User: The target is 50S ribosomal protein L29: MQIKTNELIEILKNSRTHSLERIKALEINLFKYKQLNTKPPQQLTERIAKHKKKIKTIITLEDELKQSNQENWKF

The starting antibody Fv, numbered sequentially along each chain, is: VH: EVTLKESGPALVKPTQTLTLTCTFSGFPLFFFILGVGWIRQPPGKALEWLANIYWDDDKIYNPSLKNRLTISKDTSKNQVVLTMTNMDPVDTATYYCARVLNDRLDVWGQGTMVTVSS VL: DIQMTQSPSSLSASVGDRVTITCLASEDINSYLAWYQQKPGKAPKLLIYAADKLQSGVPSRFSGSGSGTDYTLTISSLQPEDFATYYCQQSFDEPLTFGGGTKVEIK

In silico complex, binder last:
């Protein structure tokens, strides 16, 4: 099965955008705990870290695909 | 063509462990935004999400069922396996597997009916 | 968890009618909302993703709209094959949650 490079970049971009929006919403929740002077749940901070790692991976792949002359990718 | 098919027992006794296998084709589970999800539907009731597994072995579970569910994959066989422990008659449902593409369930299997009764 | 509330739970309409189904999220889901159609005895089928994007192969009479917490599925001219139950589903936050469904019956 082949996927066009442009399609792959768009899928990756949408996934990165989703993770960025998730981080923004989770950080709003984190701020609520700081306002209440309470320790945030560890699950909340772990989810933020997971999205940050995912974004790093996506950026690396986007850069590699943009620099590639390969028009199609086999999966 | 992307396809998924559920397989497993149609009848399970209370307290037993259910094992369901999703066999997929037409897409490789080695690109990290692709995954397989499990969804169930009791007769005449709404859809309930159970779990997703992604290419990088990232797993997420419905927290209401987390102690009962295990999801795993065998990419060499194009299979995803869901186990659910301590089955009860309320778990009677049609169980679906589906491809997760980023933020959506874009291709579904036909479903398999699982009845939990004595 | 993000709760998804669909309304109405059921409706009856005539062929050619404009049908509107609503979905309310308990918190902002940033348009990470999908609509599914399920006919009796069949698996669900994806219609709309990202609130307003039409899945490939879905007739253009289906459309989605909304933002924030309020979302709408519209069928501009109801057809006999549109008899089905429709579900919304948010994918903004875990766990992924579905609405309770809206059964559409053709008069």
């Amino acid at each position: 099965m082949q996927i066009k490079t442009n399609e792959l970049i768009e899928i990756l971009k949408n996934s990165r955008t989703h993770s960025l929006e998730r981080i923004k919403a989770l950080e709003i929740n984190l701020f609520k705990y700081k306002q209440l002077n309470t320790k945030p749940p560890q699950q909340l901070t772990e989810r933020i870290a997971k999205h940050k790692k995912k974004i790093k991976t996506i950026i690396t792949l986007e850069d590699e695909l943009k620099q590639s002359n390969q028009e199609n990718w086999k999966f | 063509e992307v396809t998924l098919k559920e397989s497993g027992p149609a009848l399970v006794k209370p307290t037993q462990t259910l094992t369901l296998t999703c066999t997929f084709s037409g897409f490789p589970l080695f690109f990290f935004i692709l995954g397989v999800g499990w969804i169930r539907q009791p007769p005449g009731k709404a859809l309930e999400w159970l779990a997703n597994i992604y290419w990088d072995d990232d797993k997420i579970y419905n927290p209401s069922l987390k102690n009962r569910l295990t999801i795993s994959k065998d990419t060499s066989k194009n299979q995803v396996v869901l186990t659910m422990t301590n089955m009860d008659p309320v778990d009677t449902a049609t169980y679906y597997c589906a491809r997760v593409l980023n933020d959506r369930l874009d291709v579904w299997g036909q479903g398999t009916m699982v009845t939990v009764s004595s | 968890d993000i709760q998804m509330t669909q309304s109405p739970s059921s409706l009856s309409a005539s062929v050619g009618d404009r049908v509107t189904i609503t979905c309310l999220a308990s918190e902002d889901i940033n348009s990470y909302l999908a609509w599914y159609q399920q006919k009796p005895g069949k698996a669900p089928k994806l219609l709309i993703y990202a609130a307003d994007k039409l899945q490939s192969g879905v007739p253009s009479r289906f459309s989605g709209s909304g933002s924030g917490t309020d979302y709408t599925l519209t069928i501009s001219s109801l057809q006999p094959e549109d008899f089905a139950t429709y579900y919304c589903q948010q994918s903004f936050d875990e766990p992924l949650t579905f609405g309770g469904g809206t059964k559409v019956e053709i008069k």

Advisor: All structures and binding effects described here are predictions, and none has been measured.

User: What does VL S91H do?

Advisor: It is predicted to be harmful. In CDR-L3, S91 hydrogen-bonds through its backbone to target H18. Histidine could keep that bond in principle, but the design has no reliable pose, perhaps because the ring crowds the loop.

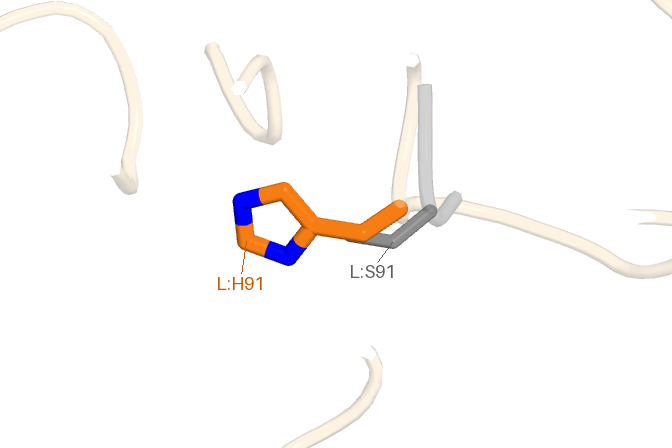
VL S91H overlaid on the earlier pose, with the old side chain gray and the new one orange; target residues, blue in close-ups, are too distant to appear. Each close-up shows one of several predicted models, with close polar atoms joined by dashes; the text follows the consensus of the predictions, so the two can differ.

User: And VL Y32T/F92E?

Advisor: This design is predicted to bind more weakly. Y32 in CDR-L1 packs against and hydrogen-bonds to target H18 and E21, while VL F92 covers target E21, R22 and A25. The new contacts are uncertain, but losing both rings probably uncovers this helix.

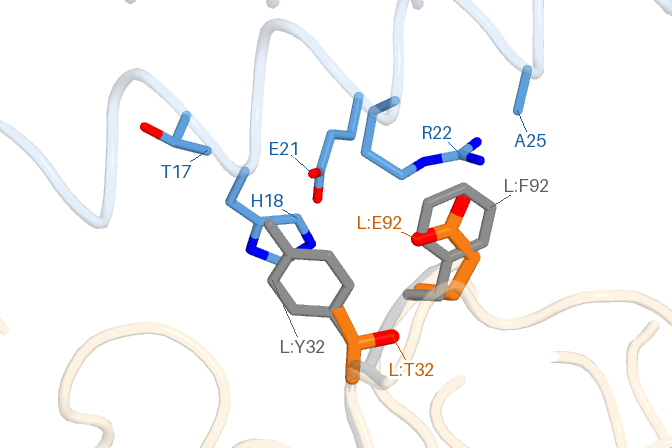
VL Y32T/F92E on the earlier pose, with target T17, H18, E21, R22 and A25.

User: What about VL Y32S/F92Y?

Advisor: The pair is predicted to be very harmful, and no dependable pose emerges. A ring at VL 92 apparently cannot make up for a small residue at VL 32, though the added tyrosine hydroxyl may also cost something.

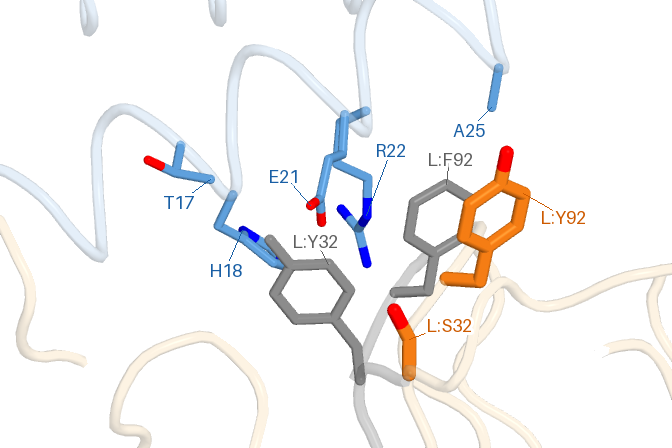
VL Y32S/F92Y beside target T17, H18, E21, R22 and A25.

User: How does VH F32I/VL Y32L fare?

Advisor: Weaker binding is predicted. VH F32 in CDR-H1 rests on the hydrophobic target residues L12, I58 and L61. Both replacements are hydrophobic, yet the design cannot be placed confidently, suggesting that ring shape matters at one or both sites.

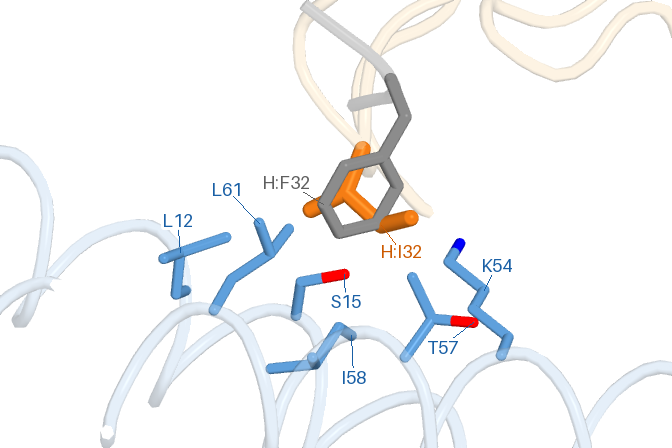
VH F32I among target residues including L12, I58 and L61.

User: And VH D58F/VL Y32N?

Advisor: This is predicted to be harmful. It removes the CDR-H2 charge that pairs with target K50, along with the VL ring against target H18 and E21. With no trustworthy pose, either loss could be responsible.

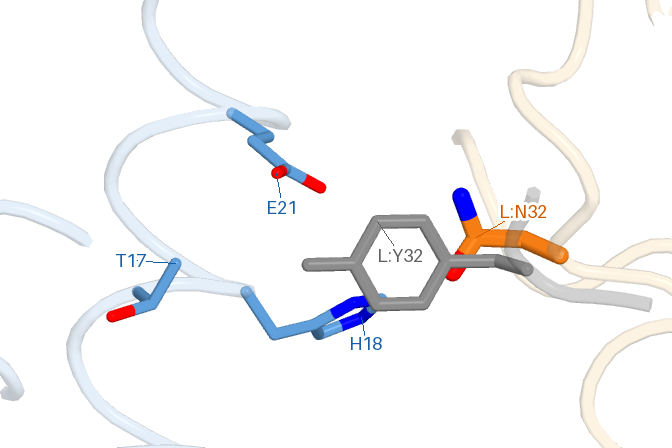
VL Y32N with target T17, H18 and E21.

User: What happens with VH N102F/VL Y32W?

Advisor: The design is predicted to bind more tightly and becomes the current lead. In CDR-H3, N102 touches and hydrogen-bonds to target S15, whereas phenylalanine spans N14, S15 and H18. VL W32 gives up tyrosine's bond to the target H18 backbone, keeps one to E21, and lies against N14, T17 and H18. VH F27 and L34 also reach target F75. Broader coverage of the helix may explain the gain, but neither mutation can be credited alone.

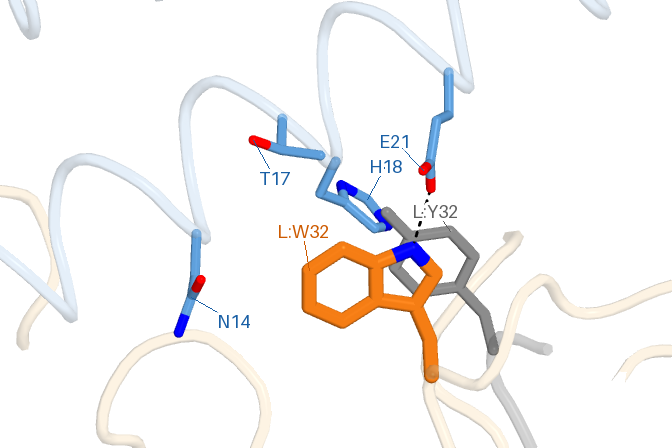
VL Y32W with target N14, T17, H18 and E21.

User: On that lead, what does VH R99K/F102M do?

Advisor: It is predicted to be strongly harmful. In CDR-H3, R99 touches target M1, while lysine finds no lasting partner, and M102 retains only target H18. The binder shifts, gaining some contacts but losing those of VH F27 and L34 with target F75 and of VH I33 with target I11.

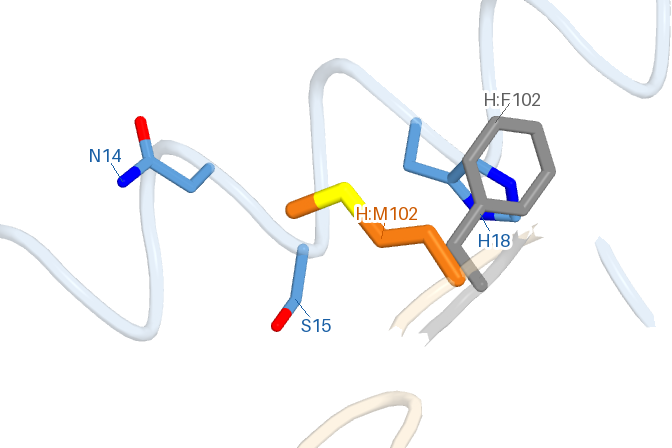
VH F102M with target N14, S15 and H18, the old binder overlaid on the new pose.

User: And VH I60V/F102N?

Advisor: This design is predicted to bind more weakly than the current lead. I60 in CDR-H2 has no stable target contact, and valine only grazes target K50. The restored asparagine touches just target H18, and a shifted pose again gives up packing on target I11 and F75.

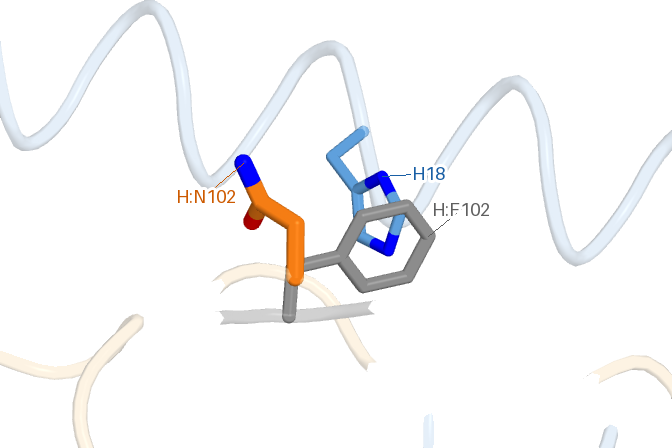
VH F102N with target H18, the old binder overlaid on the new pose.

User: What about VL D93Y?

Advisor: The mutation is predicted to be harmful. D93 in CDR-L3 forms salt bridges with target R22 and R47. Tyrosine instead meets target N29 as the binder moves, suggesting that this basic patch prefers an acidic partner.

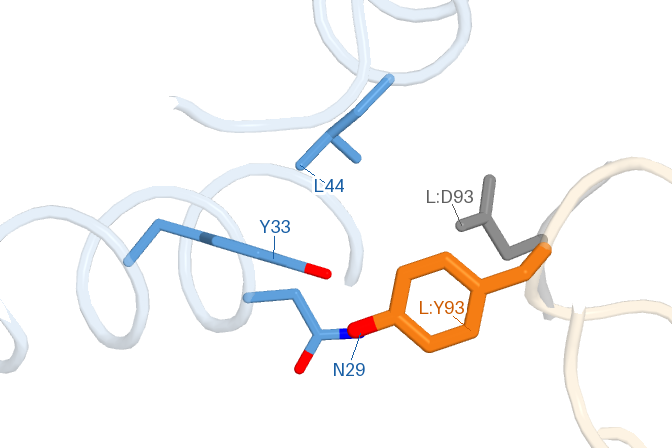
VL D93Y with target N29, Y33 and L44, the old binder overlaid on the new pose.

User: How does VH I60V/F102G compare?

Advisor: It is predicted to be harmless, about level with the current lead, which stays. VH V60 brushes target K50, and glycine loses the ring's contacts with target N14, S15 and H18. The ring is therefore not essential here, and the contacts do not explain why glycine fares better than asparagine.

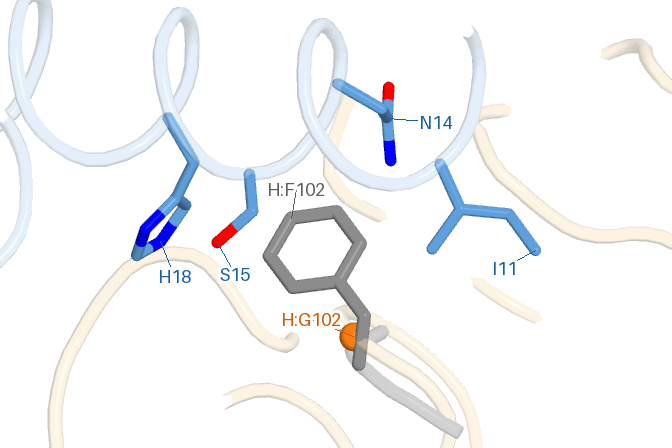
VH F102G with target I11, N14, S15 and H18.

User: And VH L101V/VL F92V?

Advisor: Much weaker binding is predicted, without a reliable pose. L101 in CDR-H3 only skims target I11, while VL F92 lies across target E21, R22 and A25 and bonds to H18 through its backbone. Short, branched valines may lose reach or distort either loop.

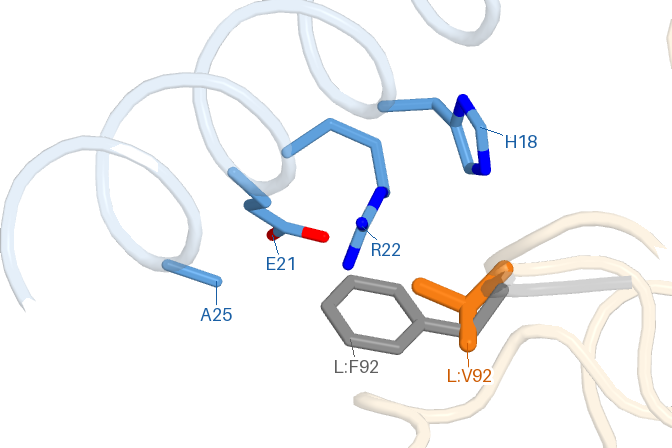
VL F92V on the earlier pose, with target H18, E21, R22 and A25.

User: What does VH G26V do?

Advisor: It is predicted to be helpful and joins the current lead. G26 in CDR-H1 grazes target M1 and F75. Valine makes no persistent contact itself, but VH F31 now reaches target L61. The benefit may be indirect, with valine restricting a loop that glycine leaves flexible.

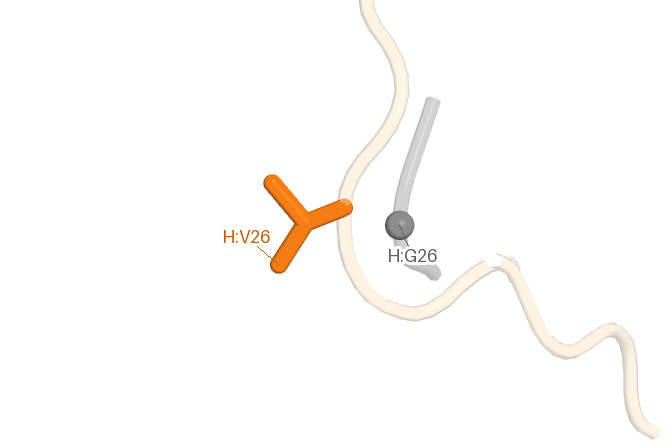
VH G26V, with no target residue near enough to draw.

User: What about VH F31I/R104Y?

Advisor: The pair is predicted to be very harmful. F31 in CDR-H1 nestles against target L8, L61 and F75, while R104 in CDR-H3 hardly reaches target I11. The new pose is uncertain. Isoleucine may underfill the hydrophobic patch, though the tyrosine could share the blame.

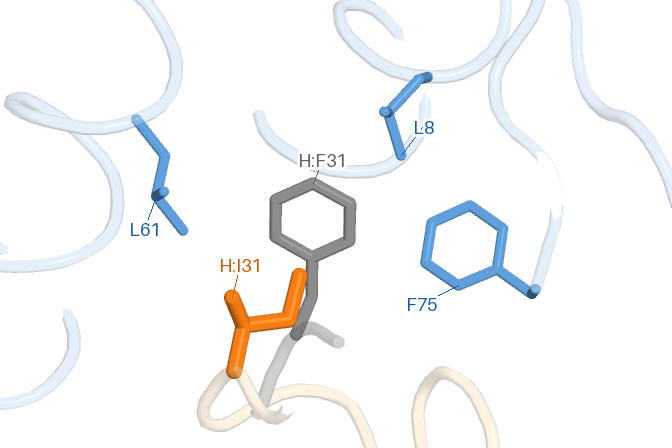
VH F31I with target L8, L61 and F75.

User: And VH L34M/L101S?

Advisor: This design is predicted to bind far more weakly. In the current lead, L34 of CDR-H1 rests on target F75 and VH L101 on target I11, and neither replacement keeps its contact. The pose shifts, and new salt bridges from VH D58 to target R47 and K54 apparently cannot offset the lost packing.

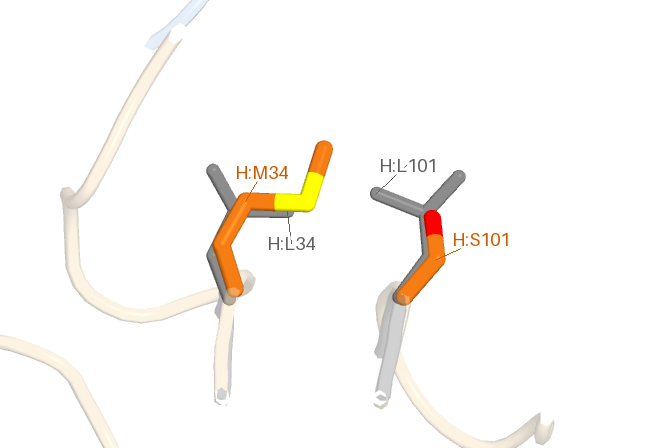
VH L34M/L101S, the old binder overlaid on the new pose, with no target residue near enough to draw.

User: How does VH F32S/VL D93Y fare?

Advisor: It is predicted to be severely harmful, leaving no convincing pose. Serine removes the ring lying against target K54, T57, I58 and L61, and tyrosine removes the charge paired with target R22 and R47. VL D93Y is unfavorable alone on an earlier lead, and the lost ring probably adds to that.

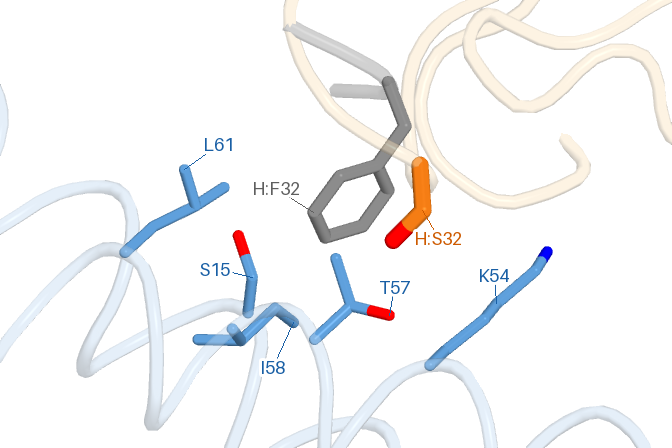
VH F32S with target S15, K54, T57, I58 and L61.

User: What happens with VH D58Q/VL D93N?

Advisor: Binding is predicted to be much weaker. The amides still touch and hydrogen-bond to target K50 and R22, respectively, but the salt bridges to K50, R22 and R47 disappear. This suggests that the patch needs negative charge as well as polar contact.

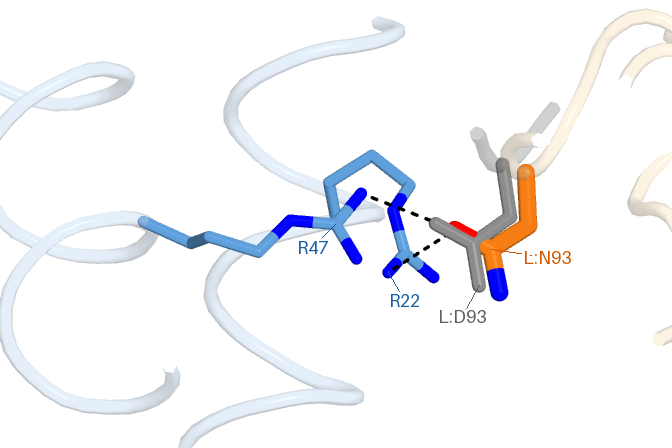
VL D93N with target R22 and R47.

User: And VL N30R/P95I?

Advisor: This design is predicted to bind more tightly and becomes the current lead. N30 in CDR-L1 packs against target E21, which arginine only brushes, and neither residue at CDR-L3 position 95 holds a target contact. VH D58 gains a salt bridge to target R47 and packing on K50, and VH R99 meets target F75. Meanwhile VL D93 lets go of target R22, and VH I33 of target L12. Loop rearrangement or arginine's attraction to E21 may contribute, but the contacts do not settle it.

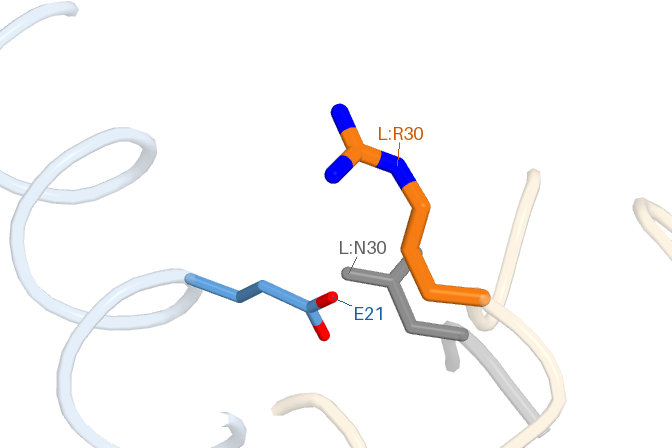
VL N30R beside target E21.

User: Which design is best overall?

Advisor: The one carrying VH G26V/N102F and VL N30R/Y32W/P95I, which has a confidently modelled interface and is predicted to bind far more tightly than the start: VH: EVTLKESGPALVKPTQTLTLTCTFSVFPLFFFILGVGWIRQPPGKALEWLANIYWDDDKIYNPSLKNRLTISKDTSKNQVVLTMTNMDPVDTATYYCARVLFDRLDVWGQGTMVTVSS VL: DIQMTQSPSSLSASVGDRVTITCLASEDIRSWLAWYQQKPGKAPKLLIYAADKLQSGVPSRFSGSGSGTDYTLTISSLQPEDFATYYCQQSFDEILTFGGGTKVEIK

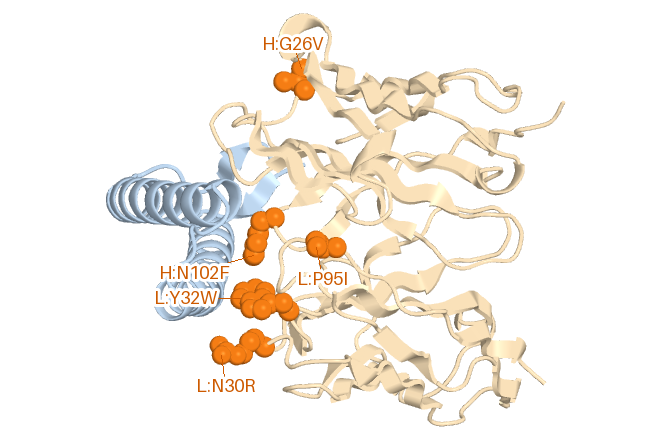
The final complex, with the target pale blue, the binder pale orange and side chains that differ from the start as orange spheres.

User: What does this target want from a binder?

Advisor: The predictions favor aromatic rings along the target helix from N14 to E21, supplied by VL W32 and F92, with backbone hydrogen bonds from VL S91 and F92 to target H18. VH F102 packs there too, although a design with glycine does about as well. They also favor large hydrophobic side chains at VH F31, F32 and L101, against target L8, I11, I58, L61 and F75, and valine over glycine at VH 26.

The target's basic patch favors acidic partners. In the best design, VH D58 pairs with target R47, and VL E94, rather than D93, bridges target R22 and R47. The predictions argue against neutralizing VH D58 and VL D93 together, placing tyrosine at VL 93 or histidine at VL 91, and shrinking VH 31, 32 or 101 or VL 32 or 92, though the evidence on shrinking comes entirely from paired mutations.